# A nanobody against a Chondrichthyes fibronectin type-III domain

The target was a fibronectin type-III domain-containing protein from Chondrichthyes.

Target sequence: HCYLTRLLFLHPEPPDTPTNVQLSVTSSTSLTVTFEEPLCVNSAIVTRYKVEWSCHKDFTPLCGVIIMHNLSTLNCPITGLLTGKEYYIRVSAANMKGWGAPQASTPPFAAPSSE

Starting nanobody, numbered sequentially rather than by an antibody scheme: QVQLVESGGGSVQAGGSLRLSCAASGNTSSIGFMGWFRQAPGKEREGVAALLTGEGDTYYADSVKGRFTVSLDNAKNTVYLQMNSLKPEDTALYYCAAQRRSDTYYFFNEAYFDYWGQGTQVTVSA

Predicted complex (target, then binder):
Amino acid sequence: HCYLTRLLFLHPEPPDTPTNVQLSVTSSTSLTVTFEEPLCVNSAIVTRYKVEWSCHKDFTPLCGVIIMHNLSTLNCPITGLLTGKEYYIRVSAANMKGWGAPQASTPPFAAPSSE
Amino acid sequence: QVQLVESGGGSVQAGGSLRLSCAASGNTSSIGFMGWFRQAPGKEREGVAALLTGEGDTYYADSVKGRFTVSLDNAKNTVYLQMNSLKPEDTALYYCAAQRRSDTYYFFNEAYFDYWGQGTQVTVSA
């Protein structure tokens, strides 16, 4: 579907959202997000991912960012977080044309906690 | 080693504008994230605005969004904070701070900033 339309025009655009963006608690001060590649990379190779987190549902302001250049594992620990504080996470992919739209995690937020 | 020197502080009436500068020197290629914190009297130091030096993305605290703009002049290794529509509650000591180049940046958690300037005072009178 997306390949046929985009390939015919040869117009690279930023990638679609990452898929299957899952959020889990991994310690009293850390969360981990895992995700999969976008369904459509829009005629250019994905070169990096951006993981952003915030204490606010609208991501304003952000609390931090991780830029992932190593694409062999789409598993991103987020450390240095406050125990019991709720964080929202979203992930974006980029190619040579820049960053695509972000995809929020499922569940939409989590708070680091000890087991 | 990196050194950060702020300038451009001063006194201004509410509604006015100021532009702060932060000149970086030393091993500036090792810097990946730069920004501004401020500390008002009797309050905790808080993040104001910051940018990724490589990507150029900018980030702002809610209290300054739409009024302040952070920018980078790579040729001069200088980060600017343009402050418009200033309010008395913007009165504070403003610090430039930077994180070393990494794949992870914490925007407004001061424990993760490796380099700090000495601060420049901004005073906004009613």

Nothing was measured in a laboratory: every structure and outcome here was a computed prediction.

## The CDR3 loop

The first design changed the binder's Tyr105 to Ala and Phe107 to Tyr, and its predicted grip on the target neither tightened nor loosened appreciably. Originally, Tyr105 had lain against the target's Val65 and Phe107 along Leu62 to Val65, with backbone hydrogen bonds to Val65 and Cys63 respectively, in the manner of paired strands. In the variant, Ala105 touched the target's Trp53 and Ile66, while Tyr107 met Trp53 and hydrogen-bonded to the Thr79 backbone. The binder's Tyr106 left Trp53 and took over the bond to Val65. The loop seemed to have slipped into another, comparable register. The starting nanobody remained the incumbent, the best design so far.

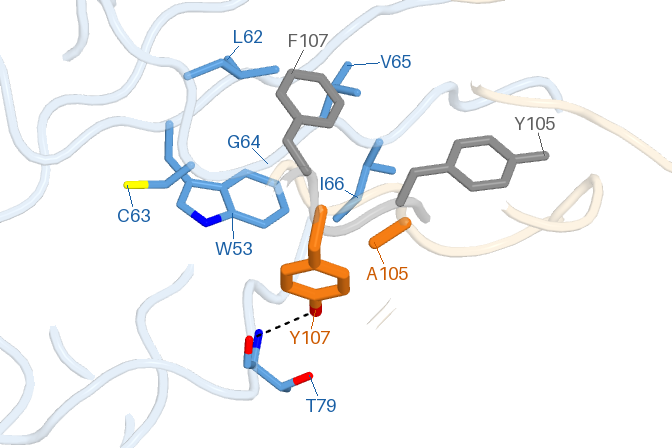
Tyr105 to Ala and Phe107 to Tyr near the target's Trp53, Leu62 to Ile66 and Thr79, with old side chains gray, new ones orange and target residues blue. These views use one predicted model apiece and draw its polar contacts as dashes; the description keeps to bonds found in a majority of the models.

With Tyr105 changed to Leu and Tyr112 to Gly, both in CDR3, recognition of the target was predicted to deteriorate. Tyr105 had been bonded to the target's Val65, whereas Tyr112 had only grazed Gly80. The variant could not be placed reliably on the target, so its contacts were unknown and neither edit could be singled out. The incumbent stayed.

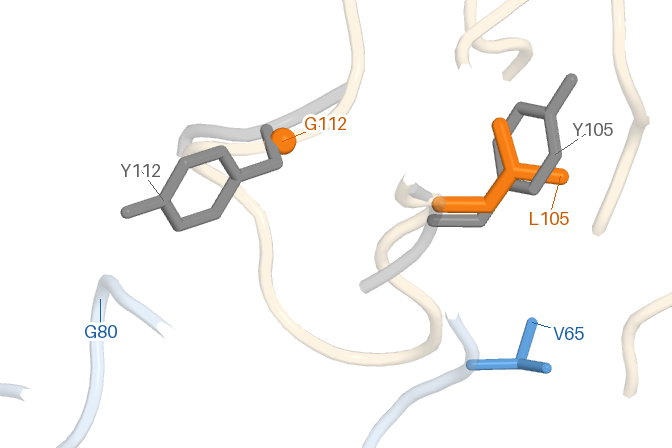
Tyr105 to Leu and Tyr112 to Gly, laid onto the earlier pose beside the target's Val65 and Gly80.

Edited from Asp103 to Trp and from Tyr105 to Trp, the binder was expected to bind less strongly. The original residues had made backbone hydrogen bonds to the target's Ile67 and Val65. Bulky indole rings might have crowded this pairing, but again no trustworthy pose emerged to show it. Both edits were dropped.

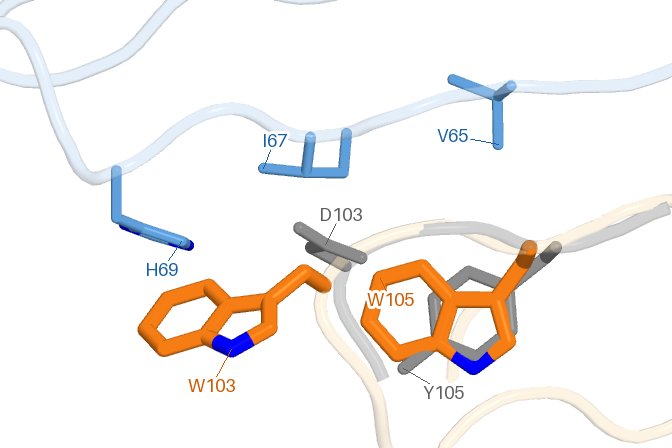
Asp103 to Trp and Tyr105 to Trp, laid onto the earlier pose near the target's Val65, Ile67 and His69.

Given Asp103 to Glu alone, the binder was predicted to bind the target better. Both residues made the same backbone hydrogen bond to the target's Ile67, so the contacts did not explain the gain. Glutamate keeps the negative charge and is generally more at home in an extended strand than aspartate, which may have helped. This design became the incumbent.

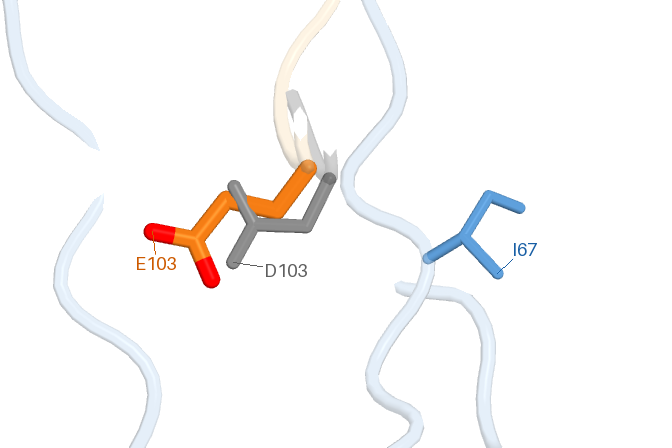
Asp103 to Glu beside the target's Ile67.

## In and around the binding loops

The next design changed Phe33 to Leu in CDR1, and the computed consequence for complex formation was a large gain. Neither residue kept up any contact with the target, leaving the result without a direct explanation. One possibility was that the smaller hydrophobic side chain let the neighboring loops settle more favorably. Leu33 was carried forward together with Glu103.

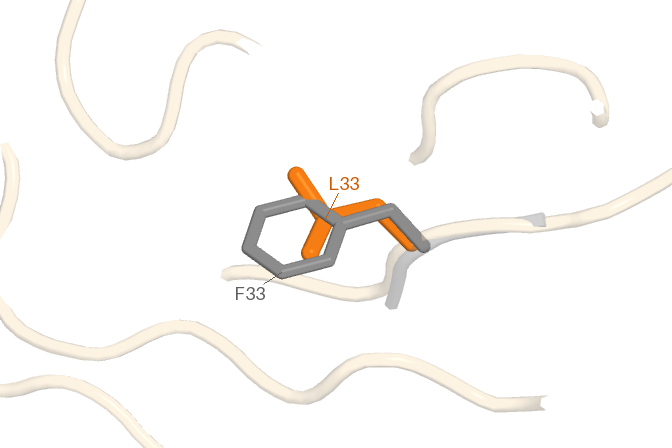
Phe33 to Leu, with no target residue near enough to be drawn.

The modelled grip of the Phe107 to Leu variant was about that of the incumbent. Leucine covered the same stretch of the target, Leu62 to Val65, and retained the backbone hydrogen bond to Cys63. In CDR2, the binder's Glu55 also came to rest against the target's Arg48, already its salt-bridge partner. A hydrophobic side chain apparently sufficed at position 107, with no need for a ring. The incumbent kept its phenylalanine.

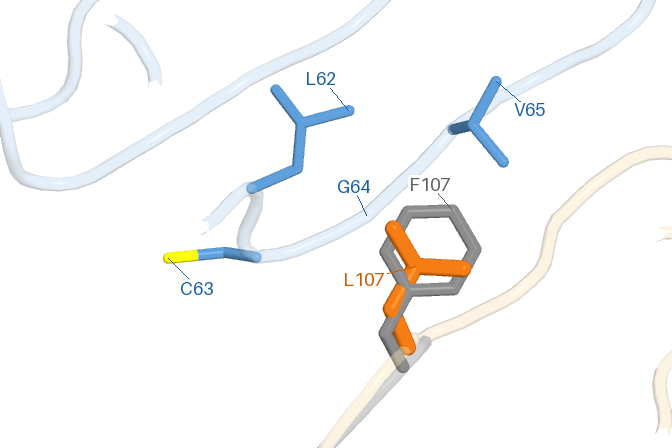
Phe107 to Leu along the target's Leu62, Cys63, Gly64 and Val65.

When Tyr106 was changed to Val in CDR3, predicted recognition deteriorated sharply. The tyrosine had leaned on the target's Trp53 and Thr79 and formed hydrogen bonds with Thr79, including its backbone. Valine merely brushed Trp53, Cys63 and Gly64, and the binder's neighboring Phe107 lost its packing against Cys63. Short and nonpolar, valine could presumably neither fill the space nor reach the polar partner. The edit was discarded.

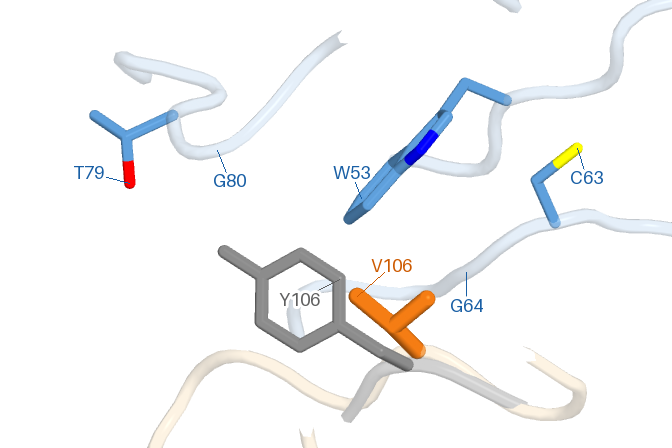
Tyr106 to Val among the target's Trp53, Cys63, Gly64, Thr79 and Gly80.

A binder edited from Tyr59 to Leu in CDR2 was expected to bind less strongly. Tyr59 had rested on Leu62, in the target loop leading into the paired strand. Leucine kept that contact and added Pro61, so no lost contact accounted for the decline. The flat phenol ring may simply have fitted this surface better than a branched chain. Tyr59 was retained.

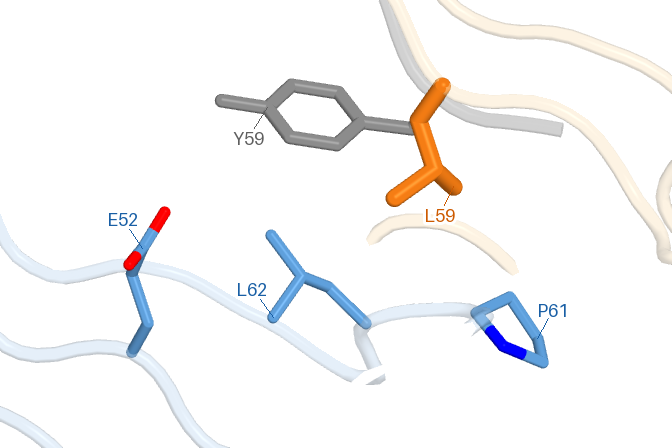
Tyr59 to Leu near the target's Glu52, Pro61 and Leu62.

Given both Phe107 to Leu and Phe113 to Tyr, the binder was predicted to bind better. Leu107 again reproduced the phenylalanine's contacts from Leu62 to Val65, and the binder's Glu55 again drew against the target's Arg48. Position 113, late in CDR3, had no lasting contact with the target as either residue. Because Leu107 alone had made little difference to the same incumbent, the gain pointed to Tyr113, by itself or in concert with Leu107. Its hydroxyl may have steadied the loop, though the contacts did not show this. Both edits joined Leu33 and Glu103 in the new incumbent.

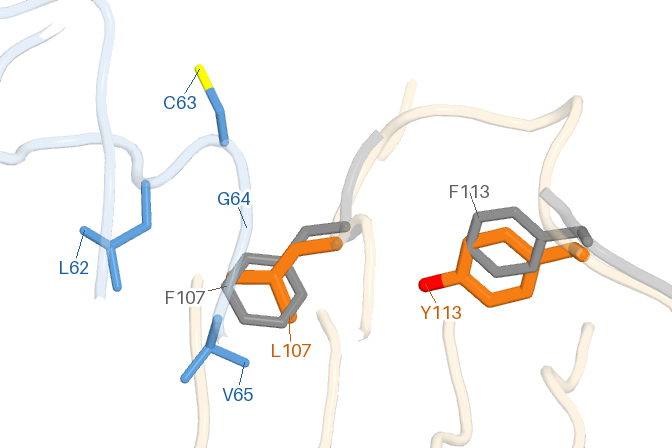
Phe107 to Leu and Phe113 to Tyr, shown with the target's Leu62 to Val65.

## The Val65 strand and the CDR2 contacts

For Tyr105 to Arg, the computed consequence for complex formation was a large loss. Arginine preserved the backbone hydrogen bond to the target's Val65 but not the tyrosine's close fit against that residue. The binder's Glu55 also lost its salt bridge with Arg48 and its contact with Trp99, touching Ile67 instead. A flexible, charged side chain was probably a poor cover for the hydrophobic valine, and the disturbance appeared to spread to CDR2. The incumbent stood.

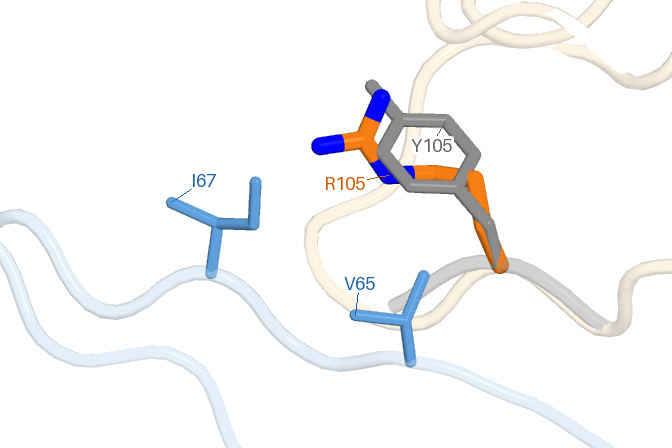
Tyr105 to Arg beside the target's Val65 and Ile67.

The predicted grip of the Leu107 to Tyr variant loosened greatly. Tyrosine kept the backbone bond to the target's Cys63 and still lay over Leu62, Gly64 and Val65, but no longer nestled against Cys63. The binder's Glu55 lost its packing with Arg48, and framework residue Asp62 parted from the target's Thr60. Since phenylalanine had been tolerated, the hydroxyl was the likely difficulty in this largely nonpolar site. Tyr107 had done no evident harm in the first design, but there it had accompanied Ala105 and occupied a different site. Leu107 stayed.

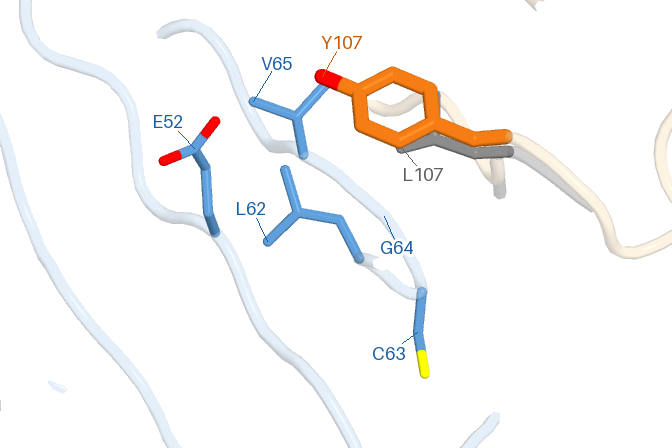
Leu107 to Tyr near the target's Glu52 and Leu62 to Val65.

With Tyr59 changed to Trp, recognition was expected to deteriorate. The binder shifted on the target, and the tryptophan met Ile67 and Trp99 instead of Leu62. The binder's Leu52 left Val65, and Glu55 gave up Arg48 and Trp99, both moving to the target's His69. The larger ring seemed not to fit where tyrosine had, and the new contacts evidently did not compensate. The edit was not kept.

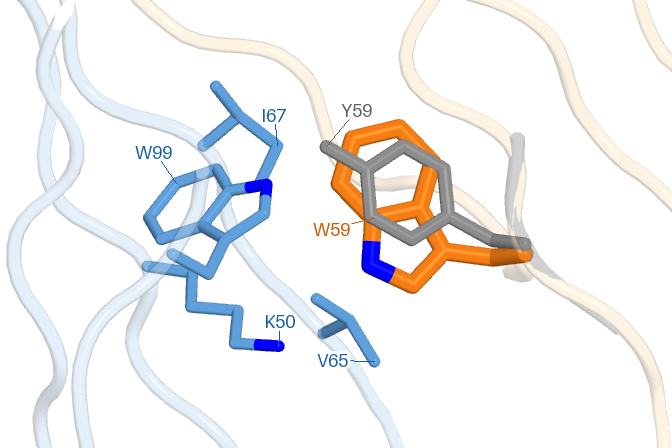
Tyr59 to Trp near the target's Lys50, Val65, Ile67 and Trp99, with the old binder laid onto the new pose.

Edited from Tyr105 to Leu, this time with no accompanying change, the binder was predicted to bind far less strongly. The pose shifted, and the backbone of residue 105 bonded to the target's Ile67 rather than Val65. The binder's Leu52 also lost Val65, while Glu55 exchanged Arg48 and Trp99 for His69, leaving Asp57 to take up its former partners. Hydrophobicity alone was therefore not enough here, and the tyrosine's shape probably helped hold the strands in register. The incumbent was unchanged.

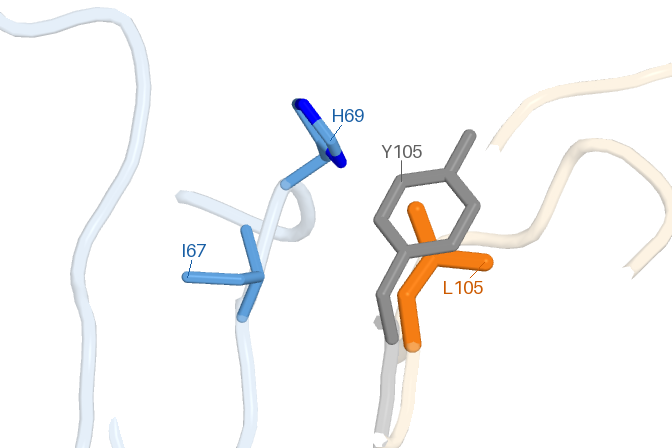
Tyr105 to Leu near the target's Ile67 and His69, with the old binder laid onto the new pose.

## The Pro61 and Trp53 patches

Given Phe108 to Tyr in CDR3, the binder was expected to bind much as before. Phe108 had sat against the target's Pro61, whereas tyrosine made only glancing contact with Pro61, Leu62 and Cys63. The added hydroxyl seemed to be tolerated without contributing anything, and the incumbent kept Phe108.

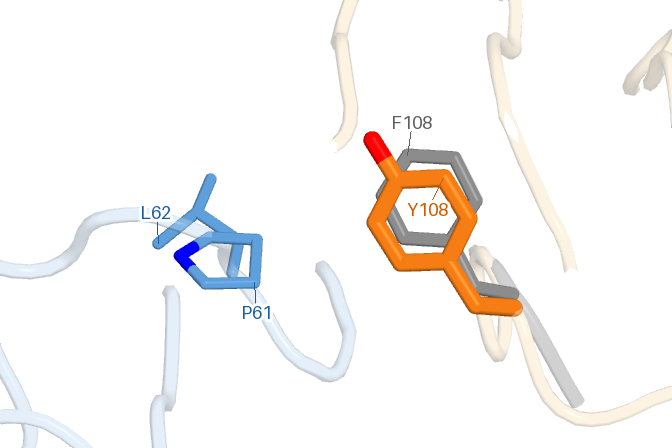
Phe108 to Tyr beside the target's Pro61 and Leu62.

The computed consequence of Phe108 to Leu was a loss in complex formation. The contact with the target's Pro61 disappeared, and leucine found no stable replacement. Aromatic faces associate well with proline rings, which could explain why phenylalanine and tyrosine both served better. This edit was set aside.

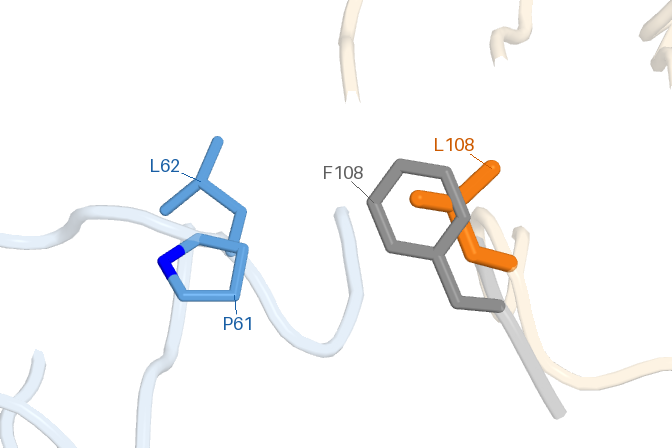
Phe108 to Leu beside the target's Pro61 and Leu62.

The modelled grip of the Tyr106 to Phe variant loosened greatly. The ring still lay against the target's Trp53 and now met Gly80, but the packing and hydrogen bonds with Thr79 were gone. As the edit removed only a hydroxyl, this result and the valine's together suggested that the polar link to Thr79 was central to the tyrosine's role. Tyr106 remained.

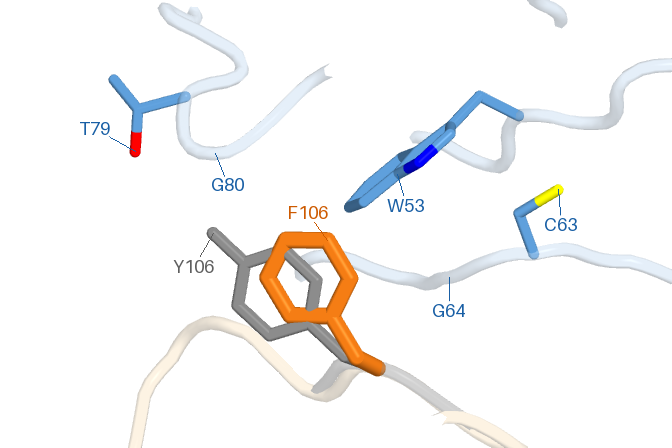
Tyr106 to Phe among the target's Trp53, Cys63, Gly64, Thr79 and Gly80.

## What the target wanted

The best design overall carried Phe33 to Leu, Asp103 to Glu, Phe107 to Leu and Phe113 to Tyr. Its interface was modelled with confidence, and it was predicted to bind far better than the starting nanobody.

Final sequence: QVQLVESGGGSVQAGGSLRLSCAASGNTSSIGLMGWFRQAPGKEREGVAALLTGEGDTYYADSVKGRFTVSLDNAKNTVYLQMNSLKPEDTALYYCAAQRRSETYYLFNEAYYDYWGQGTQVTVSA

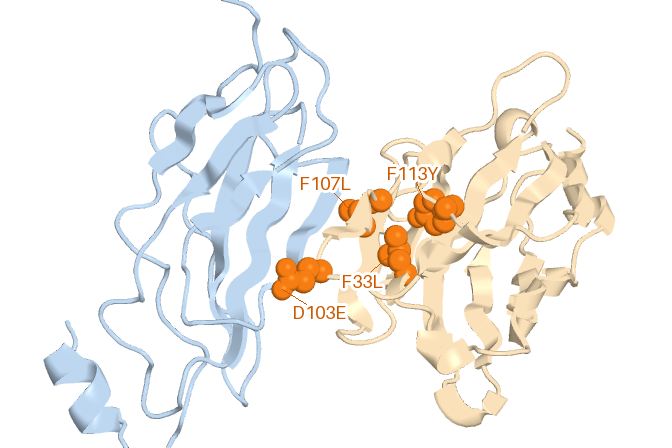
The whole final complex, with the target pale blue, the binder pale orange and the side chains that differ from the start as orange spheres.

The predictions favored a CDR3 paired with the target's strand, through backbone bonds from binder residues 103, 105 and 107 to Ile67, Val65 and Cys63. Along it, they preferred glutamate to aspartate at 103, tyrosine at 105 to cover Val65, and tyrosine at 106 to join Trp53 and Thr79. Position 107 suited a nonpolar leucine or phenylalanine, and 108 an aromatic ring beside Pro61.

In CDR2, the favored designs kept Tyr59 against the target's Leu62, along with salt bridges from Glu55 and Asp57 to Arg48 and Lys50, although these acidic residues were never edited. Away from the contact surface, the predictions rewarded Leu33 and, in the company of Leu107, Tyr113.

They disfavored removing the hydroxyl at 106 or adding one at 107 in this register, arginine or leucine at 105, leucine at 108, and leucine or tryptophan at 59.